# Side-chain replacements in a minibinder against a WYL domain-containing protein

The target is a WYL domain-containing protein from Clostridiaceae.

Target sequence: MNTTLYEAINQGELIEFEYEGLVRIVEPYIYGVGENGEILLKAFQTGGFNKKNDNSYTWDVYQVEKMGTVQFVGKDFSHERAGYEKNDPLFSTIYCQK

Starting minibinder: QPPDFDYELYEDDDGDVHANVDLSGLSIEEQSRRFTQIYLEARRRGYTYRRRFRFARRAARLMQ

Modelled complex:
């Protein structure tokens, strides 16, 4: 259980971490267990980089075991990003969600 | 660990963080990787997100 992810989702706070060698700044939405048993974070990336494109404004799913150290950035988010699916069927177990 | 490339982080009189580095001429992937190292080093040194965010926006122009 990653308490930082739990708090970030419940408090609506942006977080940053390294993933696949690139810094990610995200709005975290769902923390739980995927259908294949992996621990996942579904989040909307608002900053940093990703391998899909240069535009960081996109949904992504992160394997928590591959995430670098997670830190709060000191900025909140209150609005639901378009495309958010509560109780996303990607997850077999949800620890917490927005 | 020592960085894979030369750069220098410093804070000016206004509190803005700068990286004395030239990323031009590198692939987008390599620019992104190097930017990541610099950004995370600034985080490790304790610079606030506001200062790191301003650096990140300026660094995007350095990657042109």

All structures and outcomes described here are computed predictions, not measurements, and real binding may differ.

Step 1. S32L and L40V alter the binder's first helix, where Ser32 rests against target Phe49 and Leu40 against target Glu18. The variant is predicted to lose affinity, so the starting design remains the incumbent, the best design so far. No reliable bound arrangement emerges. The shorter valine may fall short of Glu18, but the two effects cannot be separated.

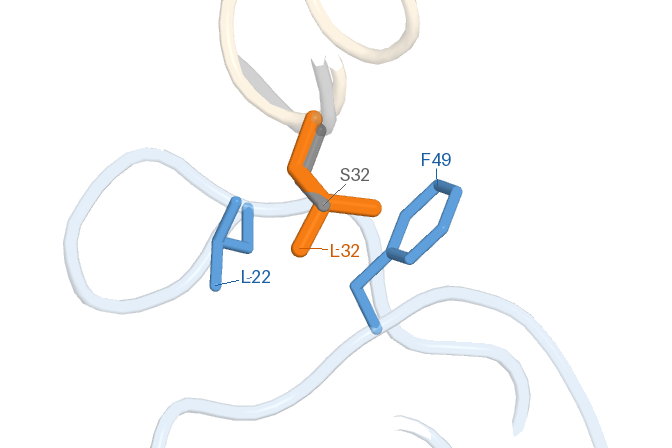
S32L near target Leu22 and Phe49, with the variant laid onto the earlier pose (old side chain gray, new one orange, target residues blue). These views use one predicted model apiece and draw its polar contacts as dashes; the discussion ignores those that don't recur across predictions.

Step 2. T36L replaces a threonine that touches target Leu22 and Val23 and hydrogen-bonds to the Val23 backbone. R43N replaces an arginine that forms a salt bridge with target Glu16, lies against Gln71 and bonds to the backbone at Glu16 and Thr69. With both made, predicted binding is poorer, and the incumbent stays. The variant's placement is uncertain. Leucine has no hydroxyl and asparagine lacks arginine's charge and reach, so either could cost a polar anchor.

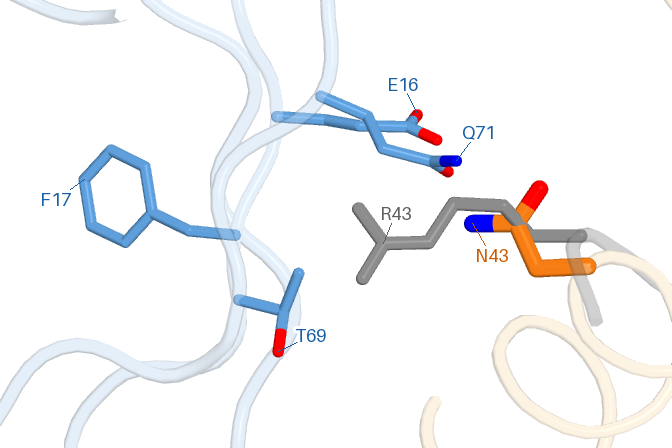
R43N near target Glu16, Phe17, Thr69 and Gln71, with the variant laid onto the earlier pose.

Step 3. S32L is now paired with Y49M. Binder Ser32 touches target Phe49, while binder Tyr49, in the second helix, touches target Val73. The predicted affinity declines from that of the incumbent, and the pair is dropped. Again the binder cannot be placed with confidence. Leu32 is common to steps 1 and 3, which makes it suspect, although exchanging a flat ring for flexible methionine could also be responsible.

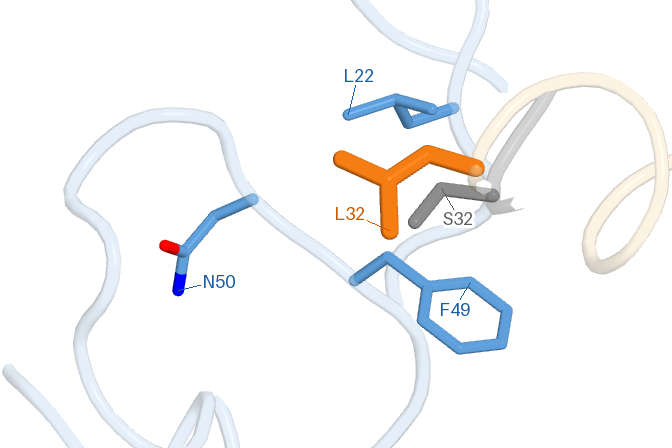
S32L near target Leu22, Phe49 and Asn50.

Step 4. S32R lengthens the binder residue beside target Phe49, and A60L enlarges a second-helix alanine that has no lasting contact with the target. The variant is predicted to gain affinity and becomes the incumbent. Arg32 and Leu60 both lie against target Phe49, while binder Met63 leaves it; binder Gln37 also gains a hydrogen bond to target Glu18. Arginine's hydrocarbon stem and leucine's branched tip plausibly cover the ring better together than the small residues did.

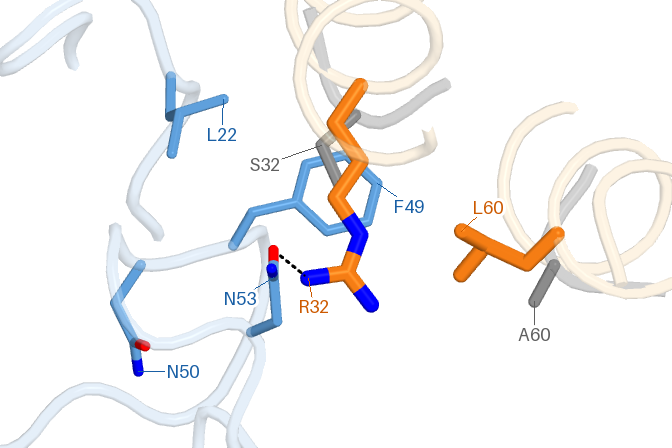
S32R and A60L near target Leu22, Phe49, Asn50 and Asn53.

Step 5. Y39L and Y49F replace two binder tyrosines. Tyr39 hydrogen-bonds to target Glu16 and lies against Glu16 and Val23; Tyr49 covers target Ile25 and Val73. If both are made, binding is expected to be much poorer, so neither is kept. No dependable model of the complex results. Position 39 loses both ring and hydroxyl whereas position 49 keeps its ring, making Y39L the likelier cause.

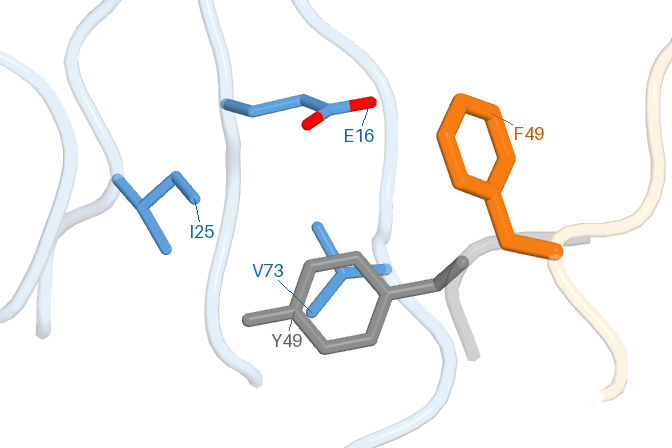
Y49F near target Glu16, Ile25 and Val73, with the variant laid onto the earlier pose.

Step 6. L40F alone replaces the binder leucine that rests on target Glu18. The prediction is an improvement in affinity over the incumbent, and Phe40 is carried forward. Its ring spans target Phe17, Glu18 and Val23, and binder Phe35 now reaches Val23 too. Binder Gln37 loses its bond to Glu18, and binder Arg43 loses its packing and backbone bond at Glu16. This single replacement suggests that broader coverage of the target's strands outweighs those losses.

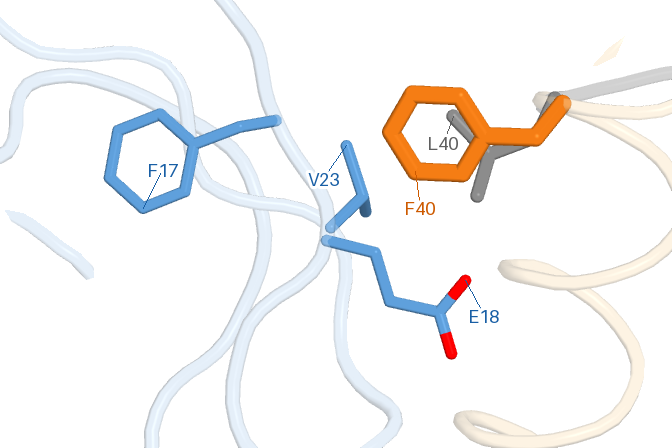
L40F near target Phe17, Glu18 and Val23.

Step 7. F35H and Y49F change two binder rings: Phe35 touches target Val23 and Phe49, and Tyr49 touches target Ile25, Val73 and Lys75. The variant is expected to lose affinity and is set aside. His35 keeps target Phe49 but loses Val23, and the new phenylalanine at 49 holds no persistent contact. Binder Arg43 slips from target Thr69 and Gln71 toward Glu16. Histidine, being smaller and more polar, may suit this nonpolar patch poorly, though both replacements shed contacts.

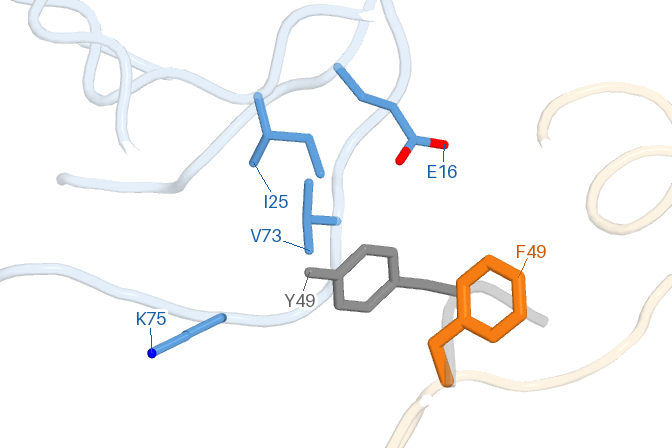
Y49F near target Glu16, Ile25, Val73 and Lys75.

Step 8. I28E and I38L replace first-helix isoleucines, neither of which touches the target consistently. With both made, binding is predicted to be much better, and the variant becomes the incumbent. The contacts do not explain this: Leu38 stays off the target, and Glu28 comes near target Asp54, a like charge. Glutamate and leucine generally suit helices better than isoleucine does, so a steadier binder fold is one possibility.

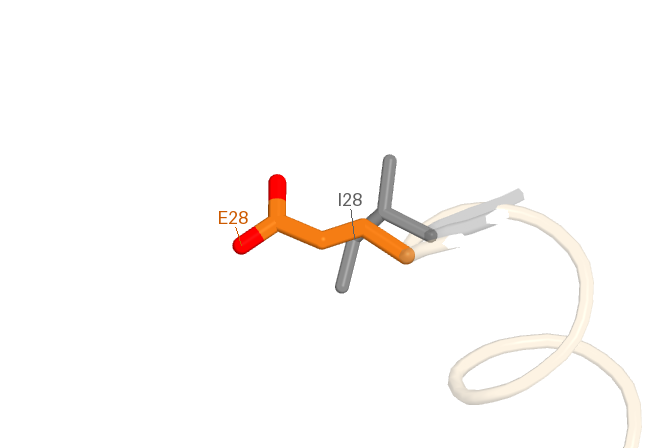
I28E, with no target residue close enough to be drawn.

Step 9. F35H and Y49F are applied to the new incumbent, where binder Phe35 still touches target Val23 and Phe49, and binder Tyr49 still touches Ile25, Val73 and Lys75. Predicted affinity again declines, and the pair is not kept. This time the phenylalanine at 49 retains all the tyrosine's partners, while His35 once more loses Val23. A salt bridge from binder Arg32 to target Asp54 also disappears. The comparison with step 7 points toward histidine as the liability, without isolating it.

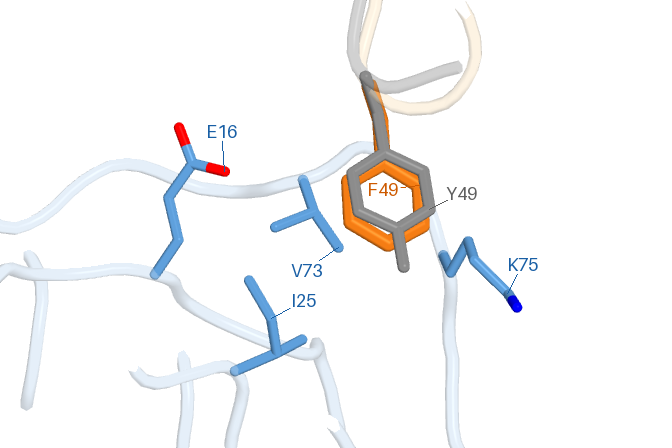
Y49F near target Glu16, Ile25, Val73 and Lys75.

Step 10. R43S shortens the binder arginine that pairs with target Glu16, bonds to the Thr69 backbone and lies along Gln71. R50Q alters a binder arginine with no regular target partner. The variant is predicted to lose much affinity, and the incumbent stands. Ser43 only grazes Glu16 and Gln71, Gln50 remains unengaged, and binder Tyr49 loses target Ile25. As in step 2, a short neutral residue at 43 cannot form the salt bridge, which probably contributes.

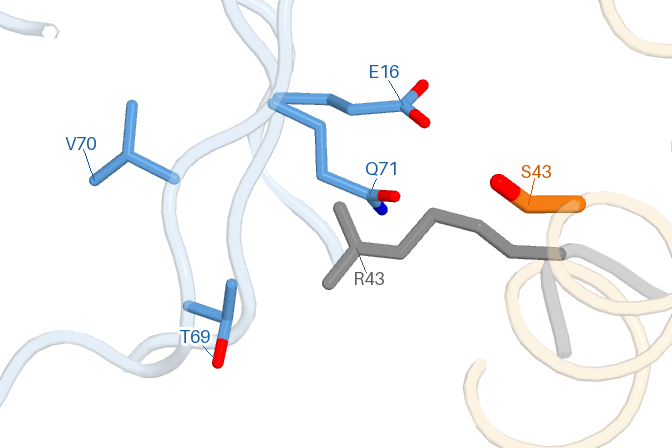
R43S near target Glu16, Thr69, Val70 and Gln71.

Step 11. R32E reverses the charge of the binder residue that lies on target Phe49 and pairs with Asp54. T36S removes a methyl group from the threonine touching target Glu18, Gly21, Leu22 and Val23. If both are made, binding is likely to be much poorer, so both are discarded. Glu32 still meets Phe49 but cannot pair with Asp54, and binder Leu60 leaves the ring. Ser36 keeps the backbone hydrogen bond to Val23 yet loses Glu18 and Gly21. Mismatched charge and looser packing may both matter.

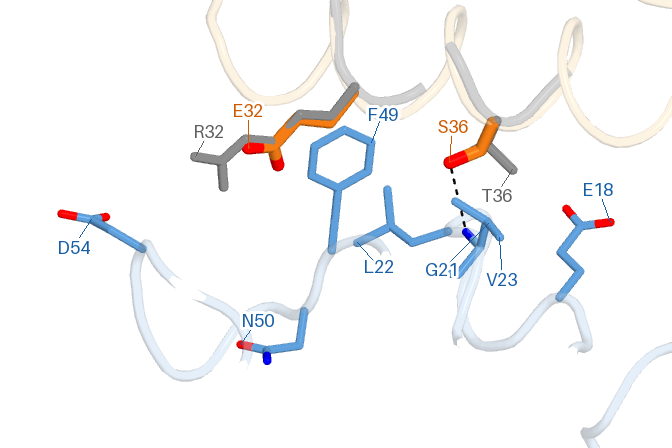
T36S and R32E near target Glu18, Gly21, Leu22, Val23, Phe49 and Asp54.

Step 12. Y49F and L60S alter the second helix, where binder Tyr49 covers target Ile25, Val73 and Lys75, and binder Leu60 touches target Phe49. The prediction is a large decline in affinity, leaving the incumbent unchanged. Neither new residue maintains contact with the target. Since phenylalanine can fill position 49, as step 9 shows, the small polar serine may be what loosens this helix.

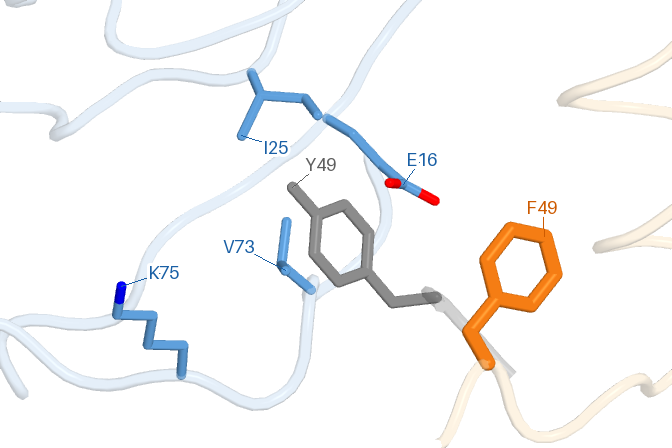
Y49F near target Glu16, Ile25, Val73 and Lys75.

Step 13. R43V and R52Q replace binder arginines that each form a salt bridge with target Glu16; Arg43 also engages Thr69 and Gln71. The variant is expected to lose much affinity and is dropped. Val43 merely brushes Glu16 and Gln71, Gln52 disengages, and the binder shifts, losing the link from its Arg32 to target Asp54. Leaving the Glu16 carboxylate without either positive partner is the likely cause.

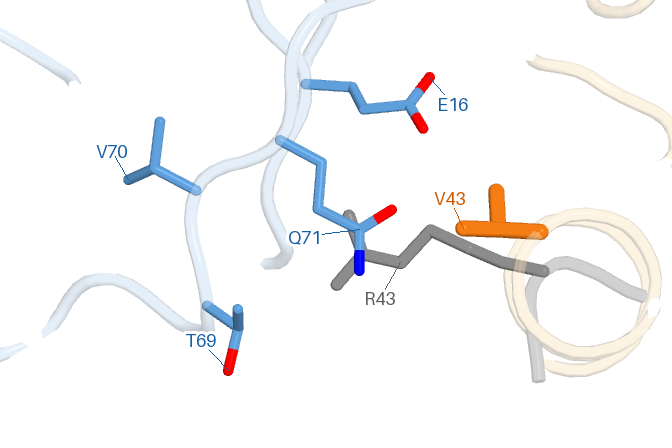
R43V near target Glu16, Thr69, Val70 and Gln71.

Step 14. Y49F is combined with F53D. Binder Tyr49 covers target Ile25, Val73 and Lys75, whereas binder Phe53 has no sustained target contact. With both made, predicted binding is better, and the variant becomes the incumbent. Binder Phe49 keeps the tyrosine's partners, and Asp53 lies at the fringe of target Ile25 and Gly47. Binder Tyr39 gains Ile25, and binder Arg32 trades its Asp54 salt bridge for a hydrogen bond to the target's Asn50 backbone. Binder Glu28 is no longer near Asp54, although Arg33 approaches the like-charged target Lys51 and Phe35 loses Val23. The tyrosine hydroxyl appears dispensable, and the gain may reflect these scattered adjustments, with neither replacement clearly responsible.

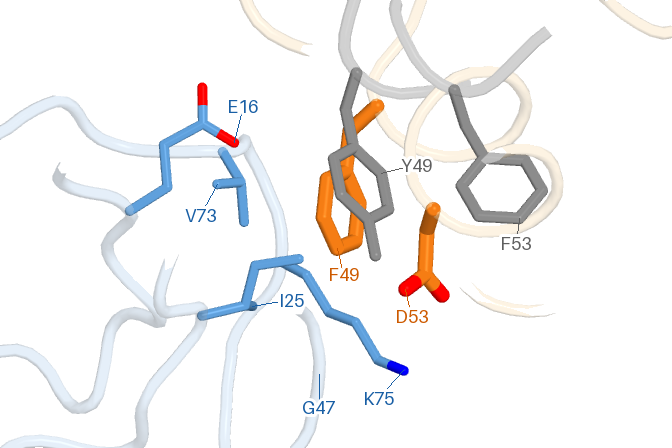
Y49F and F53D near target Glu16, Ile25, Gly47, Val73 and Lys75.

Step 15. F35Y adds a hydroxyl to the binder ring touching target Phe49, and F49V shrinks the binder ring covering target Ile25, Val73 and Lys75. Predicted affinity falls far below the incumbent's, and neither is retained. Tyr35 touches target Val23 as well as Phe49, but Val49 reaches only Val73. The binder moves, and its Tyr39 also loses Ile25. Valine is probably too small for this patch, though a cost from Tyr35 cannot be excluded.

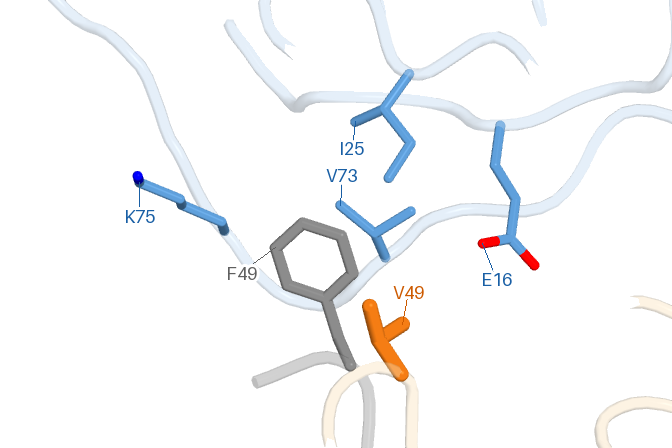
F49V near target Glu16, Ile25, Val73 and Lys75.

Step 16. F40Q and F49L remove the binder rings that cover target Phe17, Glu18 and Val23, and target Ile25, Val73 and Lys75, respectively. The variant is predicted to lose much affinity, so the incumbent holds. Its position on the target is unresolved. Neither polar glutamine nor branched leucine offers a broad aromatic face, which may leave both helices poorly seated.

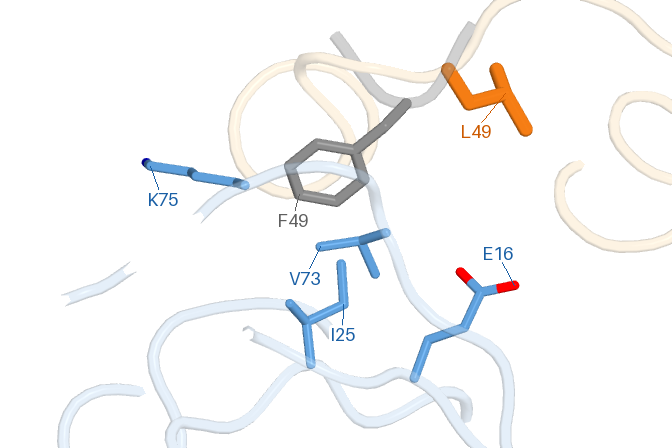
F49L near target Glu16, Ile25, Val73 and Lys75.

Step 17. R32I replaces a binder arginine that now lies against target Phe49 and Asn55 and hydrogen-bonds to Asn55 and the backbone of Asn50 and Lys52. R52E reverses the charge of a binder partner of target Glu16. If both are made, binding is expected to be much poorer, and they are set aside. The prediction yields no trustworthy complex. Isoleucine's side chain cannot hydrogen-bond to the loop, and Glu52 would be expected to repel Glu16.

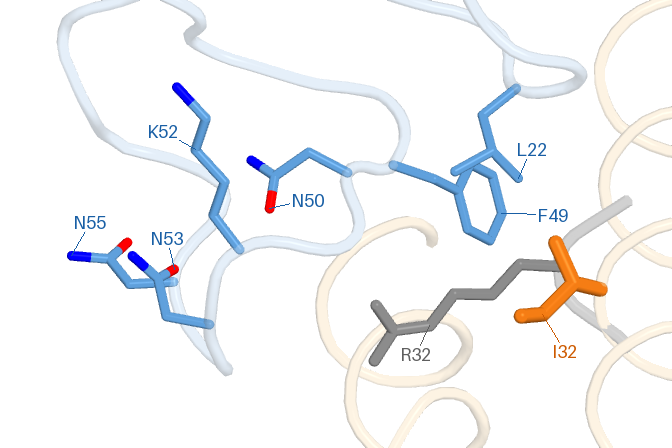
R32I near target Leu22, Phe49, Asn50, Lys52, Asn53 and Asn55.

Step 18. R33Y replaces the binder arginine near the like-charged target Lys51, and R52H replaces one that pairs with target Glu16. The prediction is a steep decline in affinity, and the incumbent remains. Tyr33 settles against target Gly21 and Leu22, while His52 touches Val73 and forms no salt bridge. The binder shifts, and its Tyr39 and Phe49 both lose target Ile25. Short, mostly neutral histidine is probably a poor partner for Glu16, and any relief of repulsion at 33 seems insufficient to compensate.

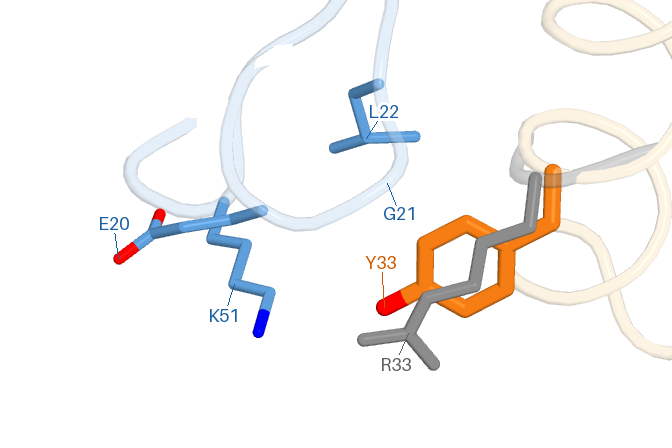
R33Y near target Glu20, Gly21, Leu22 and Lys51.

Step 19. F35H and F40E replace the binder rings resting, respectively, on target Phe49 and on target Phe17, Glu18 and Val23. The variant is predicted to lose much affinity and is not adopted. No convincing docking is found. Glu40 would put a negative charge beside target Glu18 while removing nonpolar cover, and His35 may add to the cost, as suspected in steps 7 and 9.

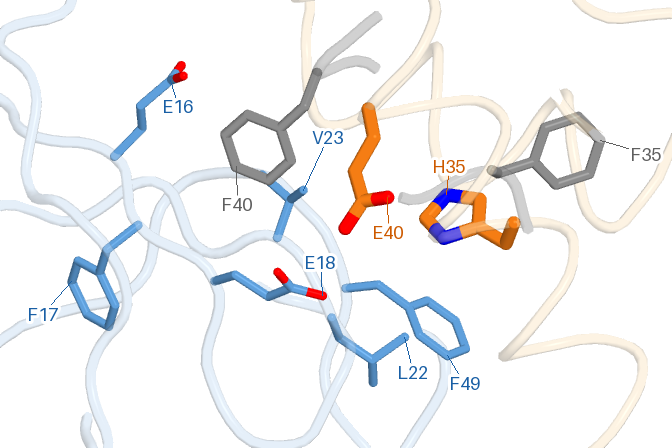
F40E and F35H near target Glu16, Phe17, Glu18, Leu22, Val23 and Phe49.

The best design overall is the incumbent from step 14, carrying I28E, S32R, I38L, L40F, Y49F, F53D and A60L. Its interface is modelled with confidence, and it is predicted to bind much better than the starting design.

Final minibinder: QPPDFDYELYEDDDGDVHANVDLSGLSEEEQRRRFTQLYFEARRRGYTFRRRDRFARRALRLMQ

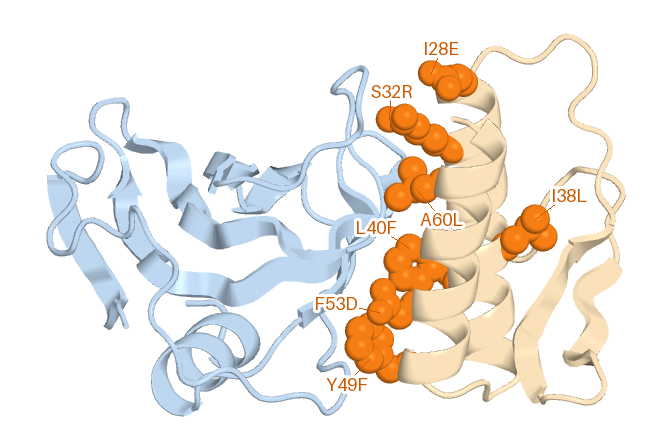
The final complex, with the target pale blue, the binder pale orange and the side chains that differ from the start as orange spheres.

The predictions favor a binder that covers the target's nonpolar patches with broad side chains. Phenylalanine at binder position 40, the only replacement tested alone, spans target Phe17, Glu18 and Val23. An aromatic ring at binder 49 covers Ile25, Val73 and Lys75. The target's own Phe49 is best surrounded by binder Phe35, Leu60 and the stem of Arg32, with Ala56 alongside.

They also favor well-matched polar partners. Target Glu16 takes salt bridges from binder Arg43 and Arg52 and a hydrogen bond from Tyr39. Binder Thr36 combines close packing with a bond to the Val23 backbone, and the tip of binder Arg32 bonds to the target loop from Asn50 to Asn55. Away from these anchors, Glu28 with Leu38 is favored for reasons the contacts do not reveal.

On this evidence, drawn mostly from paired replacements, it is best to avoid short or neutral residues at binder 43 and 52, acids facing target Glu16 or Glu18, and aliphatic or acidic residues at binder 32. The predictions likewise disfavor histidine at binder 35, serine at 60, and the loss of a ring at 39, 40 or 49.